Side-chain swaps in a nanobody against pyridoxamine 5'-phosphate oxidase

Target, pyridoxamine 5'-phosphate oxidase from Actinomycetes: MSVKVDLDRLSGTLADFTFAYLVTVGDDFRAHTVAVSPVLSGGTFDVGPVGNGTRRNTSAHPDVTLVWPPHDPGGHSLIVDGRGRVDGDAVTVTPVGAVLHRPAPT

Starting nanobody, numbered sequentially along its chain: QVQLQESGGGLVEAGGSLRLSCLGSGLISSLILAGWFRQAPGKEREFVASISGLGDVTNYADSVKGRFTISRDNAKNTVYLQMSSLKPEDTAVYYCAGVERLGGLVWGQGTQVTVSS

Here is the predicted structure of the unmutated complex.
């Protein structure tokens, strides 16, 4: 189940989350995932330094995803779709959409 | 999940042109990356071209740069590969592929392109 999050409410929503994963894709169309601690400032996430592979993926395929796992078991993940940009060793992500996601109970 | 179906393959003489189409059965706007791969007999599947979700960033294998152009039309739910200056070494099955937002990879069934000398 996914619930849209307005981008102007991201600051408040982020208060319930701690760390994230940055998901990028390579030329082989395979996903690569790294743990990051993004900081939201001025509507843009500063993801901080990442490895060469993540930077190459982001430069080549700038549509990326940030995923914050739930703080507590059974809670929601925050998923932000964005446009990534490489600046030196670091990546920044401009959000284009966000949702809160929880697996359906079974 | 989007399903992908290629069309437009066929037999063409060297130096000729073809346009491949990849029609989605779900909205291709859900794909953060779309592209084309090809596989010649006895070879591994290789990357040909990719296009971003917005259509503004494209990438090409060195072997096709300047000859092939990828595009997408989200309103027609289609990804295109315009091939020109075709060579016999371009002979392959061409596959459309897409990546959904969390890394789900989908493939089409392929369309044969044969370039005669």
């Amino acid at each position: 189940m996914s619930v849209k999050v307005d981008l102007d409410r991201l600051s408040g929503t982020l208060a319930d989350f701690t760390f994230a994963y940055l998901v990028t894709v390579g030329d082989d169309f395979r996903a690569h995932t790294v743990a990051v601690s993004p900081v939201l400032s001025g509507g843009t996430f500063d993801v901080g330094p990442v490895g060469n592979g993540t930077r190459r993926n982001t430069s080549a395929h700038p549509d990326v995803t940030l995923v914050w796992p739930p703080h507590d078991p059974g809670g929601h993940s925050l998923i932000v779709d964005g446009r990534g940009r490489v600046d030196g060793d670091a990546v920044t992500v401009t959000p284009v959409g966000a949702v809160l996601h929880r697996p359906a109970p079974t | 999940q989007v399903q992908l179906q290629e069309s437009g393959g066929g037999l063409v003489e060297a130096g000729g042109s073809l346009r491949l189409s990849c029609l989605g059965s779900g909205l291709i706007s859900s794909l953060i990356l779309a592209g084309w791969f090809r596989q010649a007999p006895g070879k591994e599947r290789e990357f040909v071209a990719s296009i971003s979700g917005l259509g503004d960033v494209t990438n090409y294998a060195d072997s096709v740069k300047g000859r092939f152009t990828i595009s997408r039309d989200n309103a027609k739910n289609t990804v295109y590969l315009q091939m020109s200056s075709l060579k016999p070494e371009d002979t392959a099955v061409y596959y459309c592929a897409g990546v959904e937002r969390l890394g789900g990879l989908v493939w089409g069934q392929g369309t044969q392109v044969t370039v005669s000398s």

Nothing here is measured: all structures and effects on binding are model predictions.

1. Q: Could you tell me whether Leu33Phe, Leu102Ala and Gly103Asn make the starting nanobody a weaker binder?

A: Yes, far weaker, as predicted. In CDR1, Phe33 keeps leucine's contacts with the target's Val25 and Phe29 but loses His61. In CDR3, Ala102 gives up the target's Thr65 and Ile79, and Asn103 finds no steady partner. Lost packing may be responsible, but no swap is tested alone.

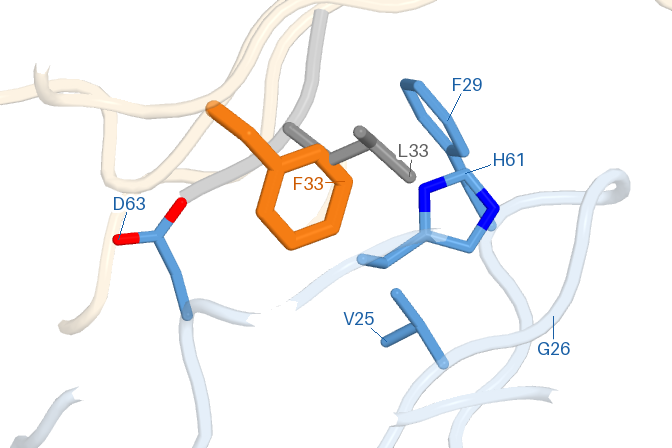
Leu33Phe near the target's Val25, Phe29 and His61, with the old side chain gray, the new one orange and target residues blue. In every panel, a dashed line is a polar contact in that particular model; some don't hold up in repeat predictions, and the text doesn't count them.

2. Q: What consequence do Ser30Asn, Ala34Met and Leu54Ile have for binding?

A: Essentially none is predicted. In CDR1, position 30 stays off the target and position 34 still only grazes its Phe29. In CDR2, Ile54 settles against the target's Arg83, with no net benefit.

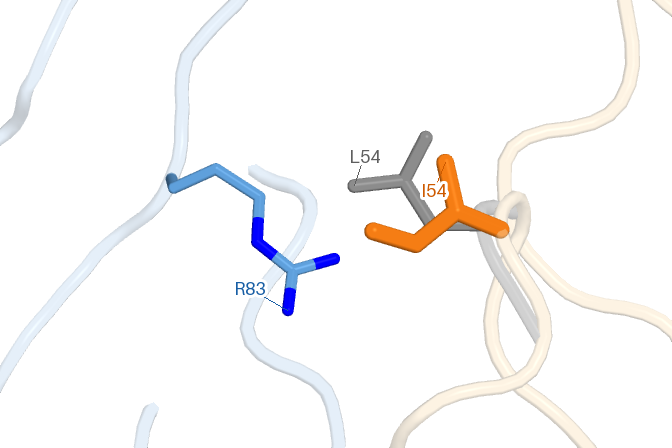
Leu54Ile beside the target's Arg83.

3. Q: How does the Leu54Glu variant compare in affinity with the running best, still the starting design?

A: The computed affinities match closely. Glutamate could pair with the target's Arg83, but like leucine it only brushes that residue and Asp63. A nearby opposite charge does not guarantee a salt bridge.

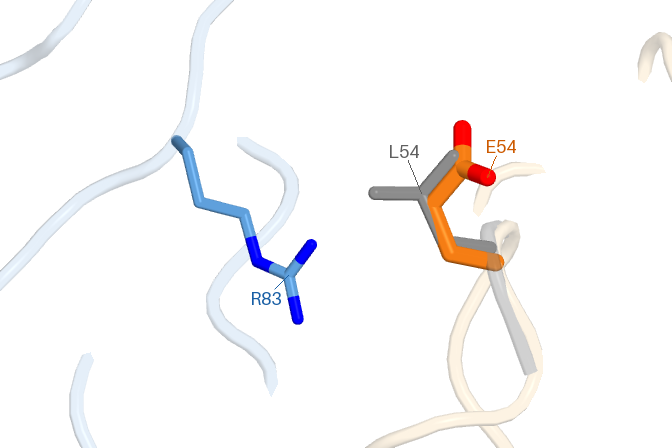
Leu54Glu with the target's Arg83.

4. Q: Can you explain what Ser52Thr does to binding?

A: It impairs predicted binding. Thr52 in CDR2 gains contact with the target's Pro62, but the backbone hydrogen bond from the binder's Gly53 to the target's Asp63 disappears. The extra methyl group may nudge the loop out of position.

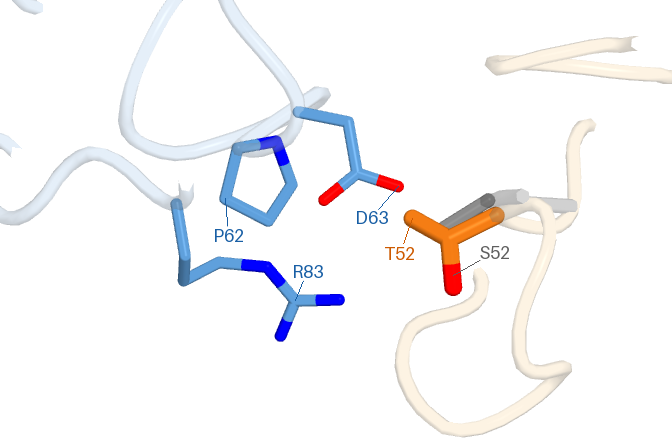
Ser52Thr among the target's Pro62, Asp63 and Arg83.

5. Q: If Ile32Ala, Val99Leu and Arg101Ser were the only differences from the running best, would binding stay the same?

A: No, it is expected to decrease. In CDR3, Ser101 replaces arginine's salt bridge and packing against the target's Asp81 with a hydrogen bond, while Leu99 keeps the target's Val25 but loses Phe29. In CDR1, Ala32 loses its faint contacts and Leu33 leaves the target's Val25. Any of these losses could contribute.

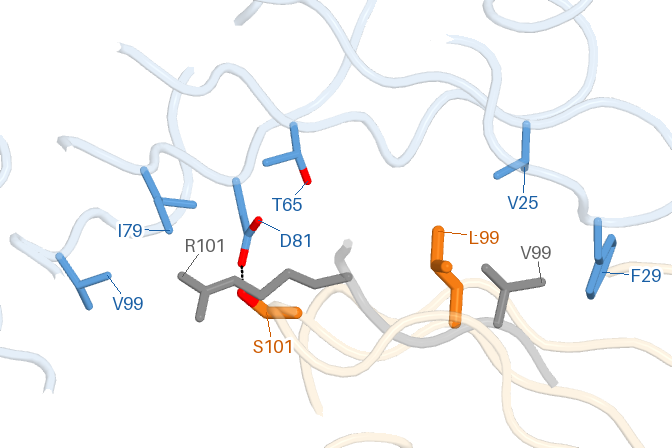
Arg101Ser and Val99Leu with the target's Val25, Phe29, Thr65, Ile79 and Asp81.

6. Q: Do Gly35Gln, Ser50Ala and Leu102Glu weaken binding?

A: Yes, greatly in the model, which cannot place this variant reliably. The binder's Gly35 and Ser50 lie by the target's Phe29, and Leu102 rests on its Thr65 and Ile79. Glutamine might crowd the ring, or glutamate might bring charge to a largely nonpolar patch, but the cause is unresolved.

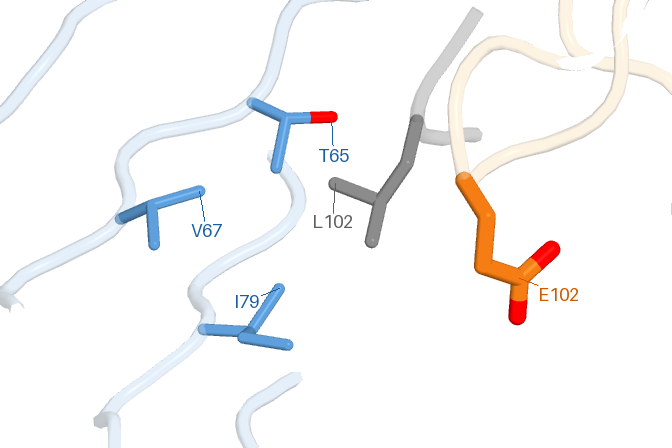
Leu102Glu laid onto the earlier design's pose, near the target's Thr65, Val67 and Ile79.

7. Q: I wonder, does Gly98Ala make this a weaker binder?

A: Not weaker, just about equivalent by prediction. Both residues only skim the target's Phe29, so this CDR3 position seems to have room for a methyl group without profiting from it.

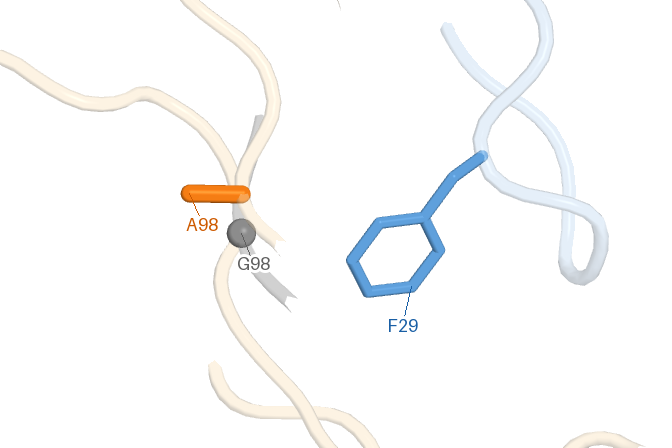
Gly98Ala near the target's Phe29.

8. Q: What consequence does Leu105Tyr have for binding?

A: Predicted binding becomes weaker. Leu105 in CDR3 lies against the target's Phe29, whereas tyrosine hydrogen-bonds to its Arg30 instead. The polar contact apparently does not repay the lost hydrophobic fit.

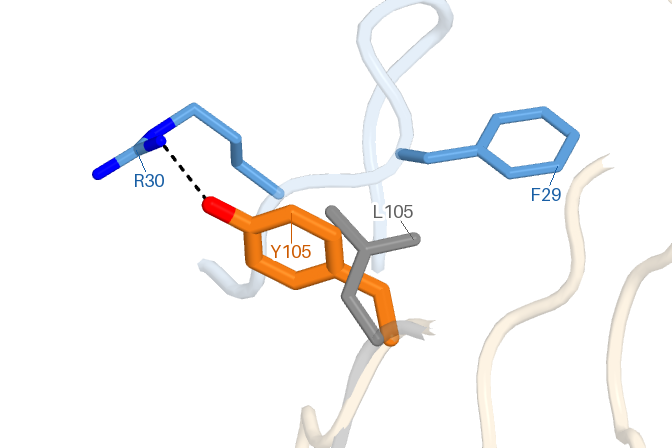
Leu105Tyr with the target's Phe29 and Arg30.

9. Q: How does the variant with Gly35Met, Ser50Pro and Val57Pro compare with the running best?

A: Its predicted affinity falls far short, and no dependable binding arrangement emerges. Methionine adds bulk near the target's Phe29. The prolines replace CDR2 residues touching the target's Phe29 and Pro62, and may distort the backbone. Their separate effects are unknown.

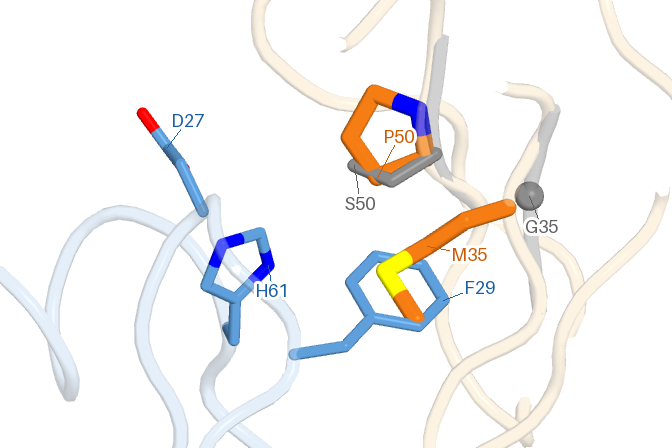
Ser50Pro and Gly35Met laid onto the earlier design's pose, near the target's Asp27, Phe29 and His61.

10. Q: Can you explain what Ile32Lys does to binding?

A: It enhances predicted binding, and this variant becomes the running best. Ile32 makes only glancing contact with the target's Val25 and Asp63. Lysine lies along its Asp63 and Val64 and hydrogen-bonds to Thr65 and the Val23 backbone. Greater reach and a polar tip probably explain the gain in this design.

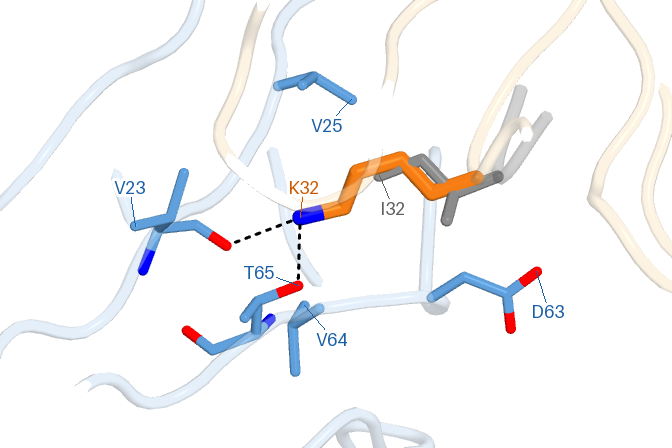
Ile32Lys among the target's Val23, Val25, Asp63, Val64 and Thr65.

11. Q: If Lys32Ile, Ala34Phe and Gly98Ile were the only differences from the running best, would binding stay the same?

A: No, a large decrease is predicted, so Lys32 stays. Its hydrogen bonds vanish, Phe34 still only grazes the target's Phe29, Ile98 holds no steady contact, and the binder's Leu33 slips off the target's Val25. Undoing variant 10 probably costs something, and the bulk at 34 and 98 may also disturb the loops.

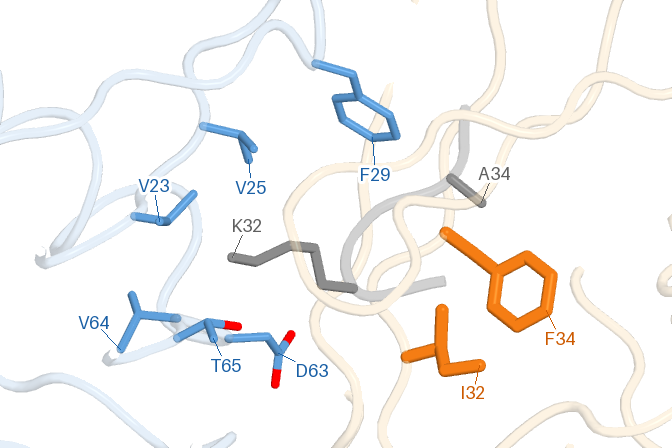
Lys32Ile and Ala34Phe with the target's Val23, Val25, Phe29, Asp63, Val64 and Thr65.

12. Q: Does Gly104Asn weaken binding?

A: No, modelled binding looks unaffected. Neither residue at this CDR3 position steadily touches the target, and the swap is not kept.

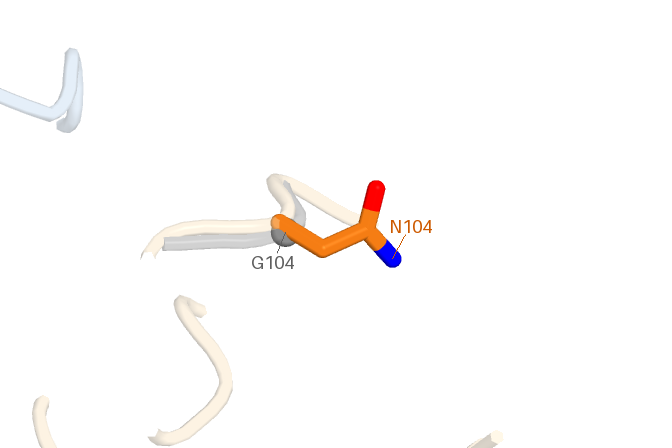
Gly104Asn, with no target residue close enough to draw.

13. Q: Could you tell me whether Gly53Arg makes this a weaker binder?

A: Not weaker but stronger, the model predicts, and Arg53 joins Lys32 in the running best. This CDR2 position keeps its backbone hydrogen bond to the target's Asp63 and adds a salt bridge to it. A long, positive side chain plausibly suits that acidic neighbor.

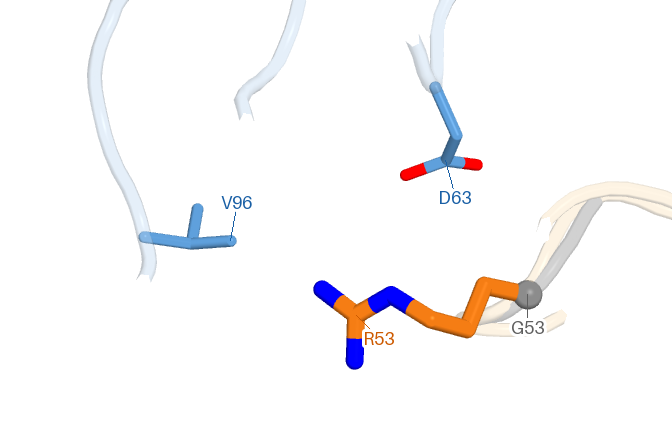
Gly53Arg with the target's Asp63 and Val96.

14. Q: What consequence do Ser30Asp, Leu31Phe and Lys32Ile have for binding?

A: Predicted binding becomes stronger, and all three enter the running best. Positions 30 and 31 have no steady target contact before or after. Ile32 surrenders lysine's hydrogen bonds but now sits firmly on the target's Val25 and Asp63, and the framework's Phe47 gains contact with the target's Phe29. The contacts do not clearly explain the gain, and no single swap can take credit.

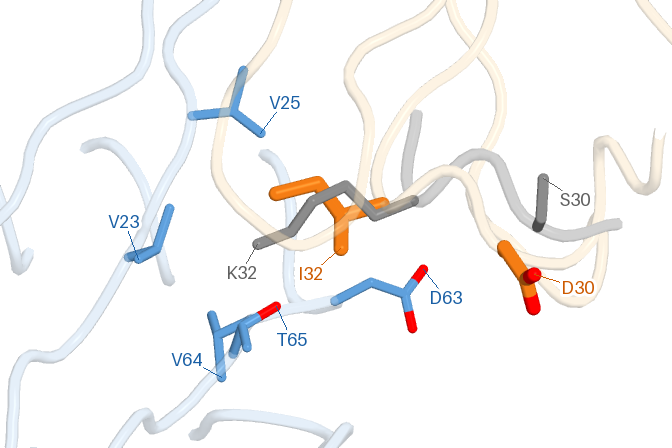
Lys32Ile and Ser30Asp, with the target's Val23, Val25, Asp63, Val64 and Thr65.

15. Q: How does the Gly35Tyr variant compare with the running best?

A: It falls far short in predicted affinity, with no trustworthy pose. Gly35 in CDR1 just reaches the target's Phe29, and a side chain probably fills space that ring needs. This reading also fits variants 6 and 9, though only here is position 35 changed alone.

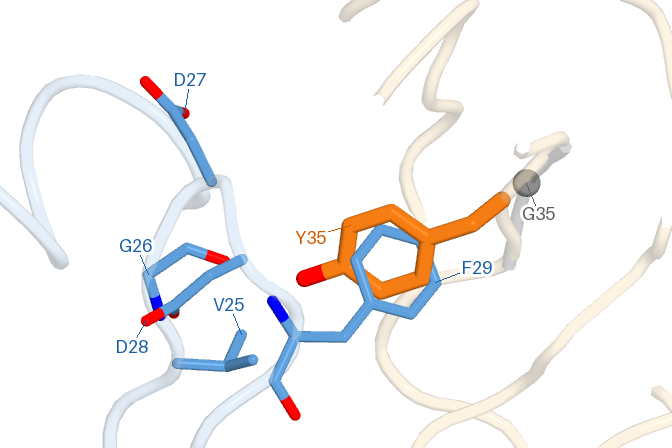
Gly35Tyr laid onto the earlier design's pose, beside the target's Val25 through Phe29.

16. Q: Can you explain what Leu33Pro, Arg53Phe and Leu105Asn do to binding?

A: They severely impair predicted binding and are not kept. Pro33 trades the target's Val25, Phe29 and His61 for Asp63. Phe53 keeps the backbone hydrogen bond to the target's Asp63 but loses arginine's packing there. Asn105 still touches the target's Phe29 and hydrogen-bonds to its backbone. The binder's Ile32 and Phe47 also lose their previous partners, suggesting a wider disruption that cannot be pinned on one swap.

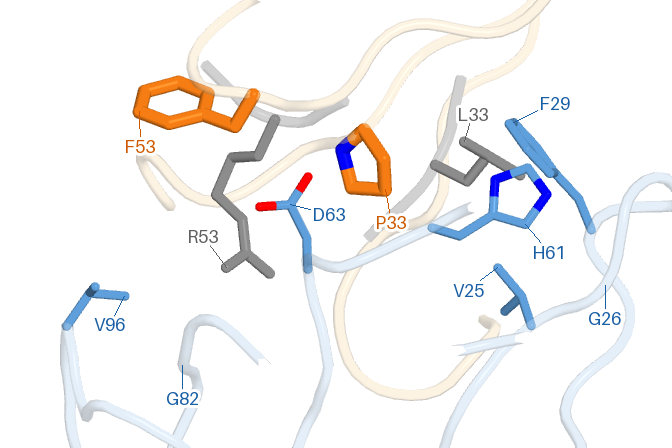
Leu33Pro and Arg53Phe near the target's Val25, Phe29, His61 and Asp63.

The overall best is variant 14, predicted to bind far better than the start, with a confidently modelled interface. It carries Ser30Asp, Leu31Phe and Gly53Arg, with position 32 back at isoleucine.

Final sequence: QVQLQESGGGLVEAGGSLRLSCLGSGLISDFILAGWFRQAPGKEREFVASISRLGDVTNYADSVKGRFTISRDNAKNTVYLQMSSLKPEDTAVYYCAGVERLGGLVWGQGTQVTVSS

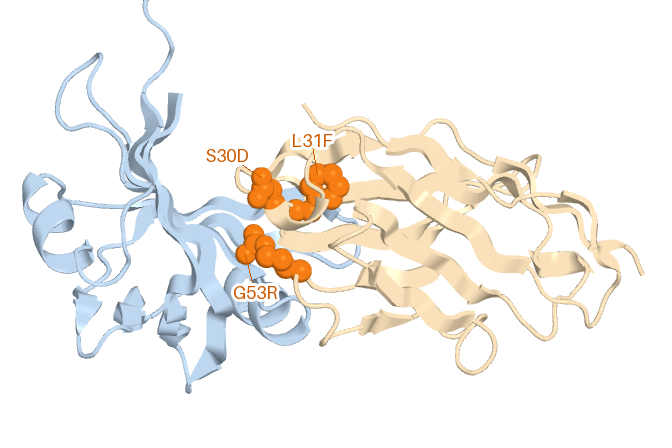
The final complex, with the target pale blue, the binder pale orange and side chains that differ from the start as orange spheres.

The predictions favor a mostly hydrophobic cradle for the target's Phe29, made by the binder's Leu33, Phe37, Phe47, Ser50, Ala97, Val99 and Leu105, with glycine at 35 apparently leaving room. The binder's Ile32, Leu33 and Val99 cover the target's Val25. Position 32 can also use lysine's hydrogen bonds, depending on the surrounding sequence.

Around this core, the models pair the binder's Arg101 with the target's Asp81, and the binder's Asp56 with the target's Arg83. Arginine is favored at 53, beside the target's Asp63, although the final model shows a backbone hydrogen bond and packing there without the salt bridge. The binder's Val57 rests on the target's Pro62, and its Asn59 hydrogen-bonds to the target's Ala60 backbone. Binder positions 54 and 104 tolerate the swaps tried, as does 98 with alanine.

The predictions argue against bulk at binder position 35, threonine at 52 and tyrosine at 105. Less certainly, because these swaps come only in groups, they discourage prolines at the interface and replacing Leu33, Arg101 or Leu102.